The starting design was an 82-residue helical minibinder, modelled against the acidic phospholipase A2 of the snake Deinagkistrodon acutus.

Target sequence: SLIQFETLIMKVVKKSGMFWYSAYGCYCGWGGHGRPQDATDRCCFVHDCCYGKVTGCDPKMDSYTYSEENGDIVCGGDDPCKREICECDRVAAVCFRDNLDTYNSDTYWRYPTKNCQEEPDPC

Starting binder: MDFYSFFRELQERAGEPVPLRDFPRMFSLAVRLVLGADDDDDDDDDDEEEEETLRELRRRARRYPYIGRIYFRMARRARRAQ

Backbone model:
């Protein structure tokens, strides 16, 4: 669920996803359009694609099972669809953490929609 | 990453005129409830913080009852899944 996604971002990145990743670039926050602008924006693009592949459950509303092992998030549970959502969220949180070195709020925070008009990459 | 499109969807389904700033605040309170449940055992401080978080979320849920019910349900399910 989106509550769990925010929880994973806070655990892995040590930052609020809703604050730092909800209005960034072309793909973080406001629905997807254009090309991803940097590595962080590409994390969001891939996450959007990942949710788009999920069928049979609701990525925003359905709760999944996970554990923390040696500082890592490990997805579990018996429902394959919910496990798939968990993997989408886990990979995105790790991606955000791994790209903090190039995160650029001056350039990409509240990025103008007019700059997101290029033909999008395929998933 | 659709936090604000999710908030808009809930607003439309609820028929409640919720200001956009109140959705993120209630969402953050629900997330705090889930994070507090994962924590190991500083019982006294955790209990007070959880009670304050519950009190704030309940106060806001009285004004926006459909959204409040959704967030409480999501938080309970997330806590049980841990």
């Amino acid at each position: 669920s989106l509550i769990q996604f925010e929880t994973l971002i806070m655990k892995v990145v040590k930052k609020s996803g809703m604050f730092w990743y909800s209005a960034y670039g072309c793909y973080c926050g406001w629905g997807g359009h254009g090309r991803p602008q940097d590595a962080t924006d590409r994390c969001c693009f891939v996450h959007d694609c990942c949710y788009g592949k999920v069928t049979g459950c609701d990525p925003k509303m359905d709760s999944y099972t996970y554990s923390e092992e040696n500082g890592d998030i490990v997805c579990g549970g018996d429902d394959p669809c919910k496990r798939e959502i968990c993997e989408c969220d886990r990979v995105a949180a790790v991606c955000f953490r791994d790209n903090l070195d190039t995160y650029n709020s001056d350039t990409y925070w509240r990025y103008p929609t007019k700059n997101c008009q290029e033909e999008p990459d395929p998933c | 990453m659709d936090f604000y499109s999710f908030f808009r969807e809930l607003q439309e389904r609820a028929g409640e005129p919720v200001p956009l700033r109140d959705f993120p605040r209630m969402f953050s309170l629900a997330v705090r409830l889930v994070l507090g449940a994962d924590d190991d055992d500083d019982d006294d401080d955790d209990d007070e913080e959880e009670e304050e978080t519950l009190r704030e979320l309940r106060r806001r849920a009285r004004r926006y009852p459909y959204i409040g019910r959704i967030y409480f349900r999501m938080a309970r399910r997330a806590r049980r899944a841990q």

The binder's Met1 sat among target Phe5, Tyr21 and Phe96, with its backbone hydrogen-bonded to target Gly29 and Asp48. Phenylalanines on the binder's first two helices covered target Leu2 and Met18, its second helix lay along the target's N-terminal helix, and its fourth reached target Ile3, Gln4 and Met61. All structures and outcomes here reflect a computational view of the interface, and none was measured in a lab.

Each design was built on and compared with the best one so far, called the reference. Substitutions always refer to binder residues.

## Design 1: Met1 and Arg8

The first design had serine in place of Met1 and phenylalanine in place of Arg8. Met1 occupied the target's aromatic pocket, while Arg8, on the first helix, only grazed target Trp30. The modelled interface deteriorated. The binder could no longer be placed reliably, plausibly because serine is too small and polar to fill that pocket, although Phe8 may have contributed.

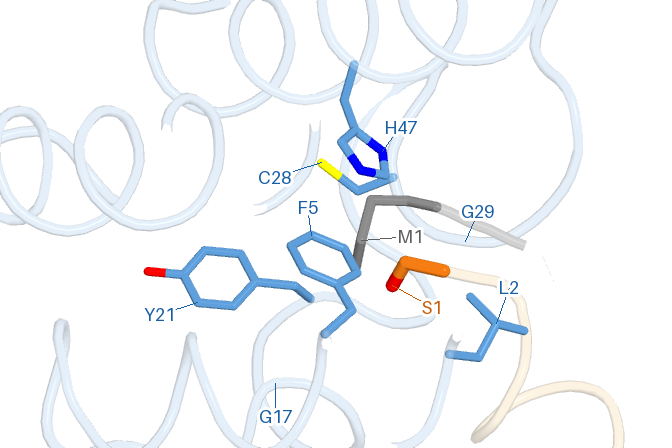
Serine in place of Met1 near target Phe5, Tyr21 and Gly29, with the old side chain gray, the new one orange and target residues blue. Dashes in these pictures mark polar contacts in a single prediction; the text follows the consensus of the predictions, so the two can differ.

## Design 2: Arg77

Histidine went in place of Arg77, a fourth-helix residue that just brushed target Ser63. This was a poorer predicted binder, with no dependable pose. Such a marginal original contact does not explain the loss.

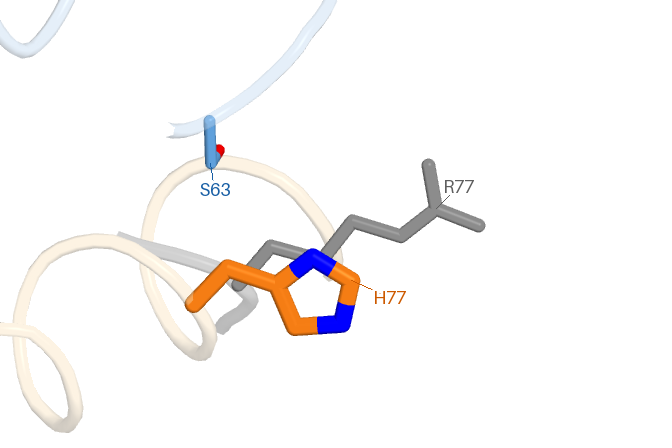
Histidine in place of Arg77, beside target Ser63.

## Design 3: Arg8

Here isoleucine stood in place of Arg8, at the fringe of target Trp30. The design was probably a poorer predicted binder. Ile8 made no consistent target contact, and binder Phe27 came away from target Met18. An exposed position may suit a charged residue better than a hydrophobic one, but the evidence was thin.

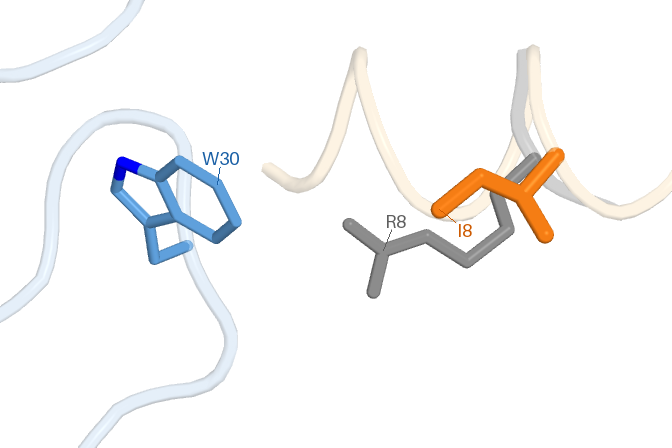
Isoleucine in place of Arg8, shown with target Trp30.

## Design 4: Ile70 and Ala78

The fourth helix received valine in place of Ile70 and asparagine in place of Ala78, which had rested against target Met61 and Gln4, respectively. The result was predicted to bind worse, and its placement became uncertain. Valine shortens a hydrophobic contact and asparagine favors helices less than alanine, so either could have been responsible.

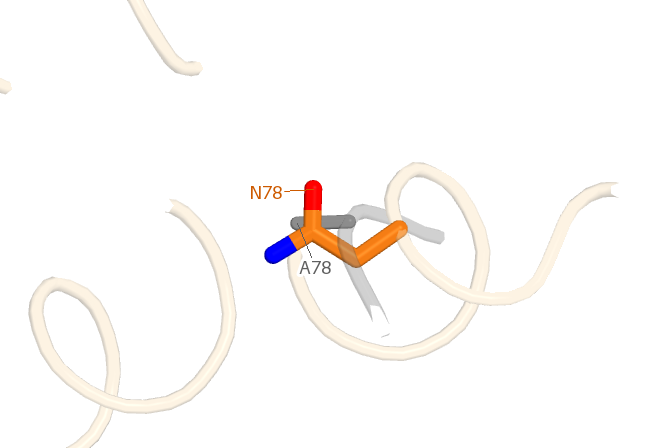
Asparagine in place of Ala78, with the old binder overlaid on the new pose and no target residue near enough to draw.

## Design 5: Phe3 and Ala81

Tyrosine in place of Phe3 came with glycine in place of Ala81. Phe3 lay against target Leu2 and Met18, and Ala81 skimmed target Gln4 and the stretch from Tyr64 to Tyr66. The modelled interface deteriorated sharply, leaving no trustworthy pose. Glycine may have frayed the end of the fourth helix, but this pair alone could not separate that from an effect of the added hydroxyl.

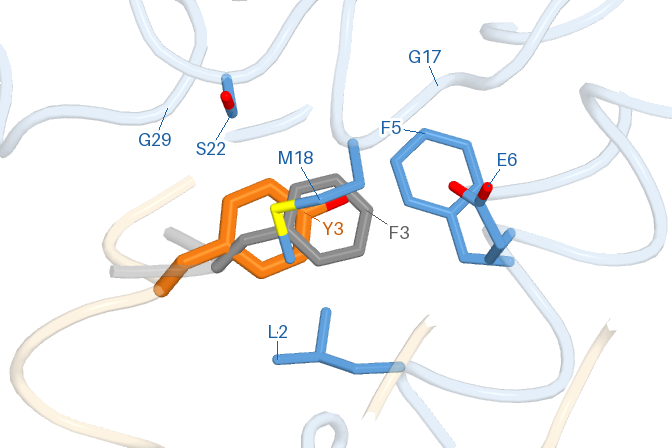
Tyrosine in place of Phe3, among target Leu2, Glu6, Met18 and Ser22.

## Design 6: Ala30 and Asp38

This design had tryptophan in place of Ala30, which lightly touched target Ile3, and glycine in place of Asp38, a loop residue salt-bridged to target Lys11 but also near target Glu68. It was expected to be a much weaker binder. No reliable arrangement emerged. The bulky indole may have crowded the second helix's contact face, and glycine could not supply the salt bridge.

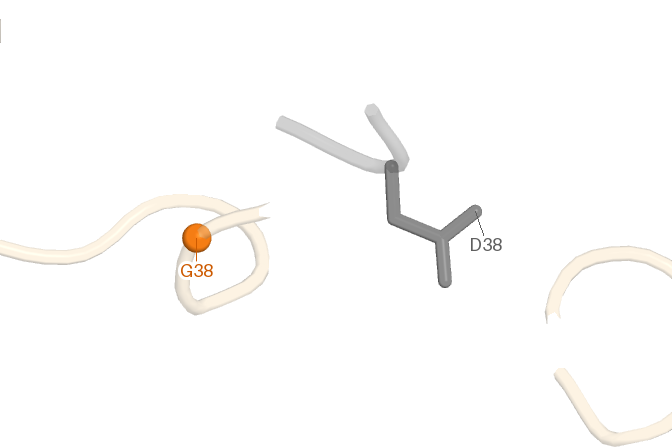
Glycine in place of Asp38, with the old binder superimposed on the new pose and no target residue within drawing range.

## Design 7: Ala30 and Val31

The second helix took isoleucine in place of Ala30 and asparagine in place of Val31. Ala30 bordered target Ile3, while Val31 sat against target Ile3 and Glu6. Predicted binding was far worse, and the pose was unresolved. A polar amide likely fits poorly where two helices meet through nonpolar surfaces, though extra bulk at position 30 was again a possible cause.

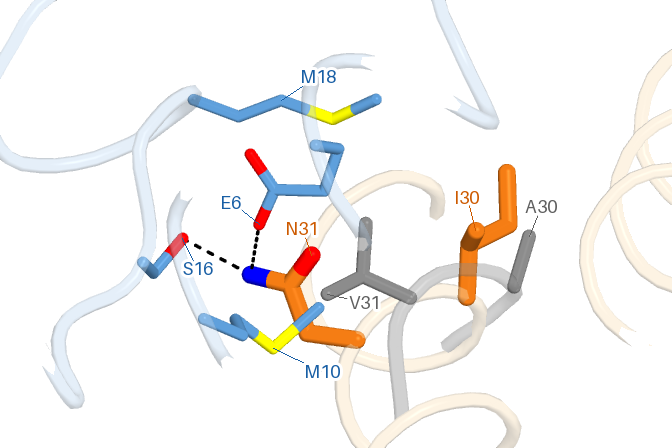
Asparagine in place of Val31 and isoleucine in place of Ala30, with the old binder overlaid on the new pose near target Glu6, Met10 and Met18.

## Design 8: Phe3 and Arg77

Tyrosine in place of Phe3 was now paired with glutamate in place of Arg77. The phenyl ring had contacted target Leu2 and Met18, and the arginine had scarcely reached target Ser63. The modelled interface improved, and this design became the reference.

Tyr3 kept both contacts, added target Gly17 and Ser22, and hydrogen-bonded to target Glu6. Glu77 formed a hydrogen bond to target Ser63. Either new polar interaction could have helped. Since tyrosine was acceptable here, Gly81 became the likelier cause of the loss in design 5.

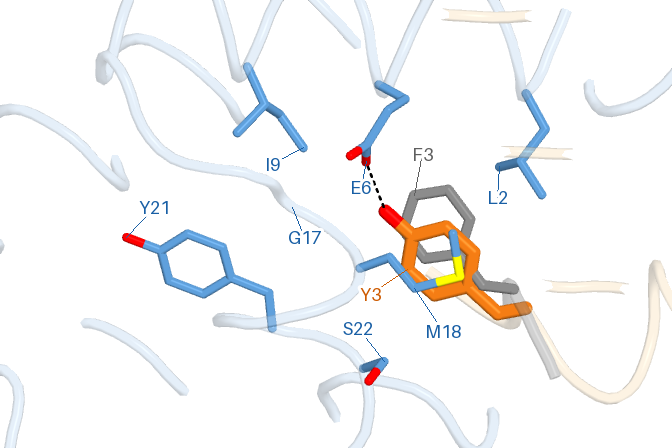
Tyrosine in place of Phe3, with target Leu2, Glu6, Gly17, Met18 and Ser22.

## Design 9: Tyr4

Arginine was put in place of Tyr4, which leaned on target Trp30 from the first helix. Predicted binding was essentially unchanged, so the reference kept tyrosine. Arg4 also lay against Trp30, suggesting that its long, flat-tipped side chain could stand in for a ring. Elsewhere, binder Tyr71 gained contact with target Ile3 while the binder's first three residues lost some packing.

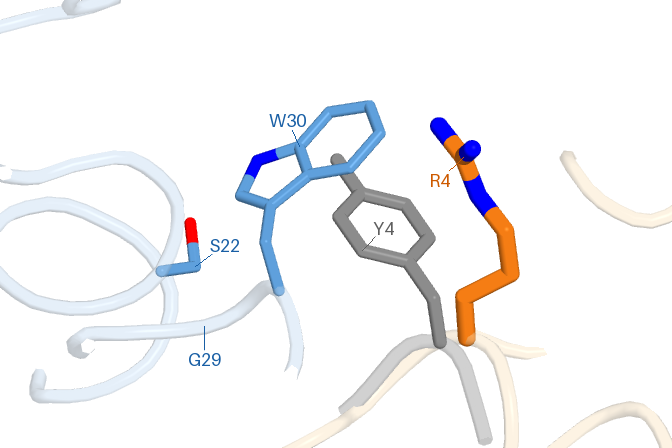
Arginine in place of Tyr4, near target Ser22, Gly29 and Trp30.

## Design 10: Met1 and Tyr3

The substitutions were glutamate in place of Met1 and leucine in place of Tyr3. Met1 touched the target's pocket aromatics plus Cys28 and Cys44, and Tyr3 spanned target Leu2, Met18 and Glu6. This was a far poorer predicted binder, with no credible placement. Burying a carboxylate in a hydrophobic pocket near target Asp48 would probably be costly, and leucine offers neither tyrosine's ring nor its hydroxyl.

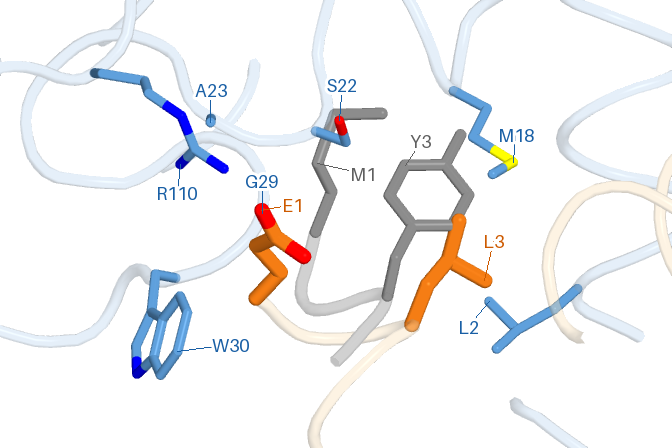
Glutamate in place of Met1 and leucine in place of Tyr3, with the old binder overlaid on the new pose near target Leu2, Met18 and Trp30.

## Design 11: Ser5 and Phe6

On the first helix, glutamate went in place of Ser5 and methionine in place of Phe6. Ser5 had hydrogen-bonded to target Lys60, and Phe6 had nestled among target Leu2, Lys60 and Met61. The design was predicted to bind much worse and could not be positioned with confidence. Trading a rigid ring for a flexible chain may have loosened the packing, and any attraction between Glu5 and target Lys60 did not rescue the pair.

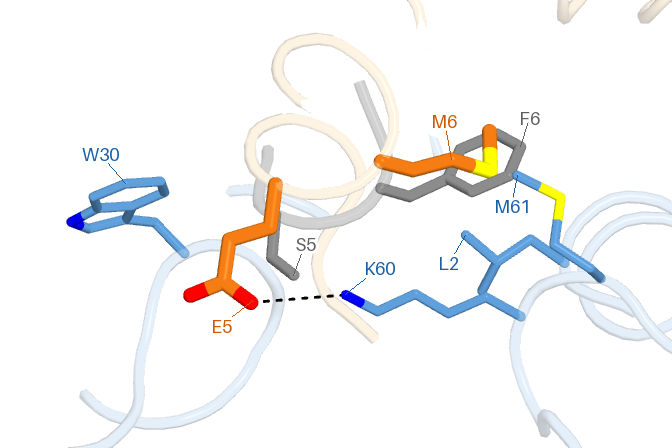
Methionine in place of Phe6 and glutamate in place of Ser5, with target Leu2, Trp30, Lys60 and Met61.

## Design 12: Glu12 and Pro24

This design carried arginine in place of Glu12, which had no lasting target contact, and valine in place of Pro24, which met target Met18 from the second helix. It was expected to be a stronger binder, and both substitutions entered the reference.

Val24 still touched Met18, while Arg12 stayed clear of the target. An unfavorable approach between binder Glu9 and target Asp58 disappeared. Reduced repulsion or a better fit around Met18 could account for the gain, but neither substitution was tested alone.

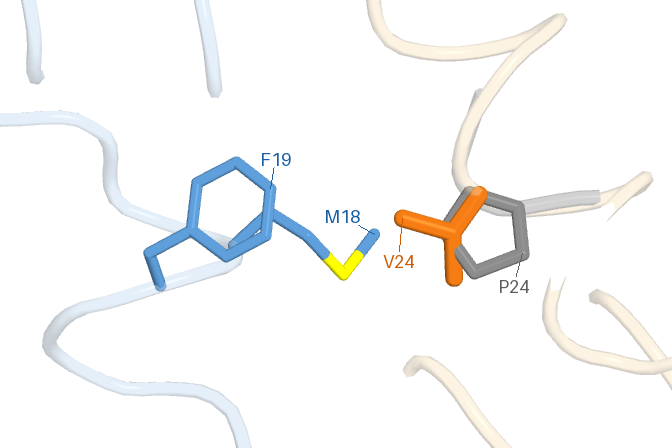
Valine in place of Pro24, beside target Met18 and Phe19.

## Design 13: Ser28 and Phe72

Arginine in place of Ser28 and leucine in place of Phe72 altered the second and fourth helices at positions with no regular target contact. The modelled interface deteriorated. Arg28 brushed target Met18 and Phe19, and Leu72 remained off the interface. Despite some new contacts elsewhere, binder Val31 lost target Ile3, and binder Leu35 lost target Thr7 and Lys11, suggesting that the second helix had shifted.

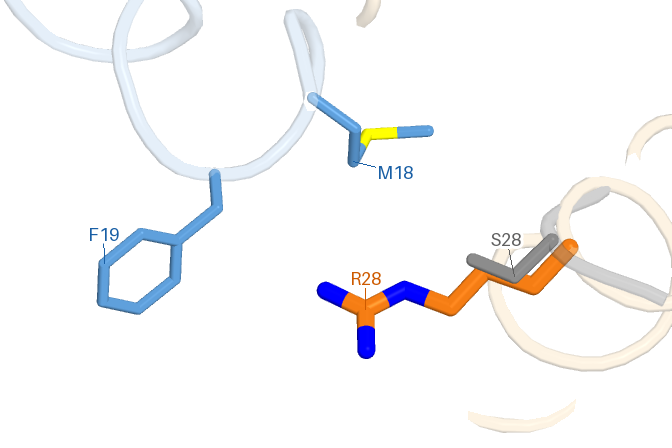
Arginine in place of Ser28, near target Met18 and Phe19.

## Design 14: Tyr3 and Ala75

Tryptophan was placed at two sites, in place of Tyr3 and of Ala75. Tyr3 had hydrogen-bonded to target Glu6 amid target Leu2, Met18 and Ser22, while Ala75 only grazed target Ile3. The pair made a much poorer predicted binder.

Trp3 touched more target residues, including Phe5, but lacked the Glu6 hydrogen bond, and Trp75 still hardly reached Ile3. Binder Met1 and Asp2 lost their bonds to the target backbone at Gly29 and Gly31, engaging target Cys44 and Lys60 instead. The larger ring may have displaced the binder's N-terminus, although Trp75 could also have disturbed the fold.

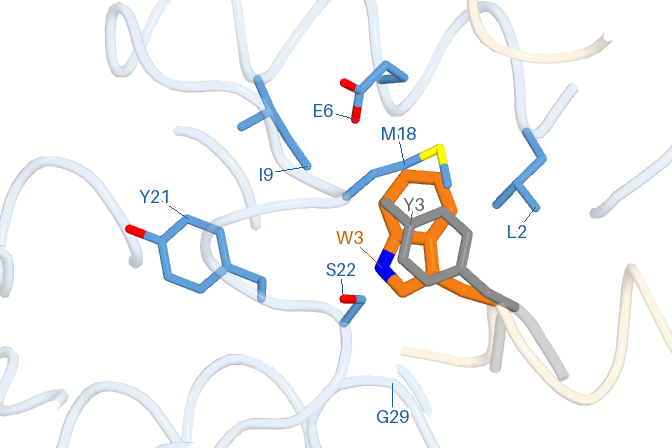
Tryptophan in place of Tyr3, among target Leu2, Glu6, Met18 and Gly29.

## Design 15: Asp2

Serine went in place of Asp2, which lay against target Trp30 and hydrogen-bonded with target Gly31 and Lys60. The design was predicted to bind better and became the reference. Ser2 itself made only glancing contacts, but binder Met1 gained a backbone hydrogen bond to target Gly31, and binder Tyr4 reached target Ser22. The smaller residue may have let its neighbors settle closer, at least in this sequence.

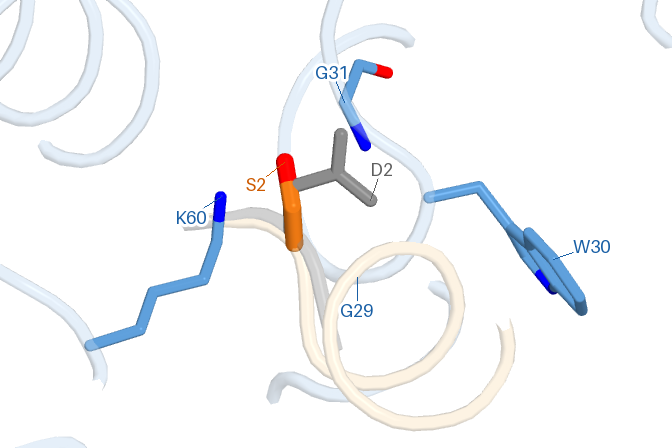
Serine in place of Asp2, alongside target Gly29, Trp30, Gly31 and Lys60.

## Design 16: Tyr4 and Asp38

Arginine in place of Tyr4 was combined with serine in place of Asp38. Tyr4 by now contacted target Met18, Ser22, Gly29 and Trp30, and Asp38 retained its salt bridge to target Lys11. A weaker binder was predicted.

Arg4 lay on Trp30 and bonded to its backbone but gave up the other contacts, while Ser38 hydrogen-bonded to Lys11. Binder Met1 also lost its bond to target Gly31. Arginine had been neutral in design 9, which pointed toward the missing salt bridge, though Tyr4 now had more contacts to lose.

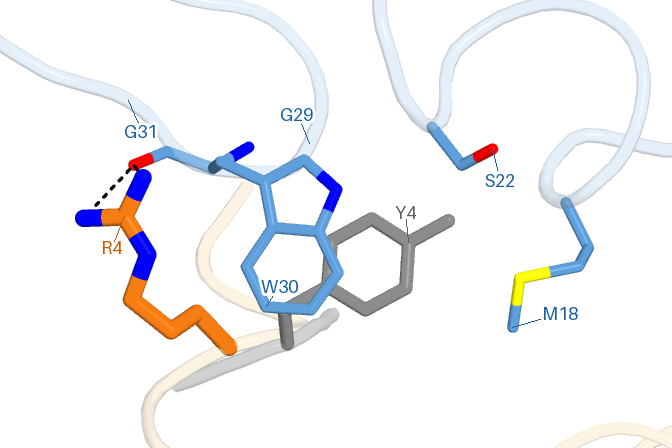
Arginine in place of Tyr4, with target Met18, Ser22 and Trp30.

## Design 17: Ser2 and Tyr3

Aspartate in place of Ser2 and phenylalanine in place of Tyr3 restored two starting residues. Ser2 had skimmed the target loop around Trp30, and Tyr3 had bonded to target Glu6 while touching target Leu2, Gly17, Met18 and Ser22. The modelled interface held about level, and the reference was retained.

Phe3 kept target Met18 and a backbone bond to target Gly29. Binder Met1 lost its bonds to target Gly31 and Asp48, while binder Tyr71 gained target Ile3. These contacts do not readily explain the tie, which suggested that the tyrosine hydroxyl was dispensable.

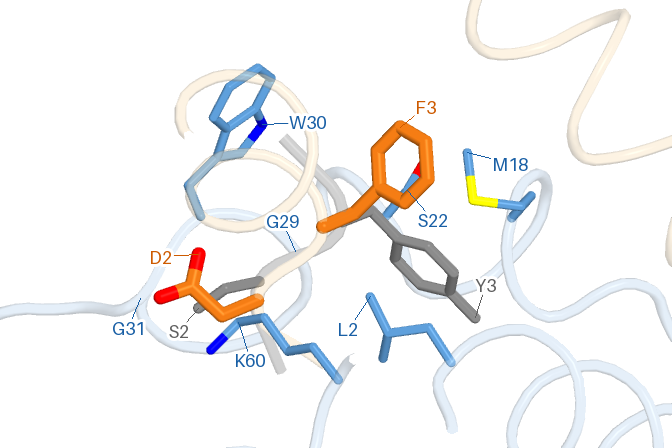
Phenylalanine in place of Tyr3 and aspartate in place of Ser2, near target Leu2, Met18, Gly29 and Trp30.

## What the predictions favored

The best overall was design 15, a far better predicted binder than the start, with an interface modelled at moderate confidence. It carried serine in place of Asp2, tyrosine in place of Phe3, arginine in place of Glu12, valine in place of Pro24 and glutamate in place of Arg77.

Final binder: MSYYSFFRELQRRAGEPVPLRDFVRMFSLAVRLVLGADDDDDDDDDDEEEEETLRELRRRARRYPYIGRIYFRMAREARRAQ

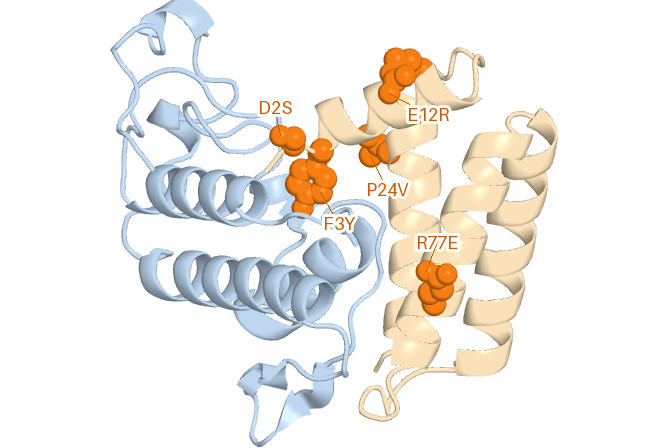
The whole final complex, with the target pale blue, the binder pale orange and side chains that differ from the start as orange spheres.

The predictions favored a binder whose N-terminus put a hydrophobic Met1 into the target's aromatic pocket and made backbone hydrogen bonds to target Gly29 and Gly31. Behind it, they favored a small Ser2 alongside Tyr3, although the original aspartate and phenylalanine pair did about as well. Binder Tyr4 covered target Trp30, and aromatic Phe6 bridged target Leu2 and Met61.

Nonpolar residues carried most of the remaining interface: binder Phe7, Val24 and Phe27 on target Met18, binder Val31 and Leu35 along the target's first helix, and binder Ile70 and Met74 on target Met61. At the edges, the preferred designs paired acidic Asp38 and Glu77 with target Lys11 and Ser63.

The predictions disfavored histidine at binder position 77. They also went against designs with polar residues at 1 or 31, leucine or tryptophan at 3, methionine at 6, extra bulk at 30, an uncharged residue at 38 or glycine at 81. Those substitutions all came in pairs, so each is best treated as a likely liability whose individual cost is unknown.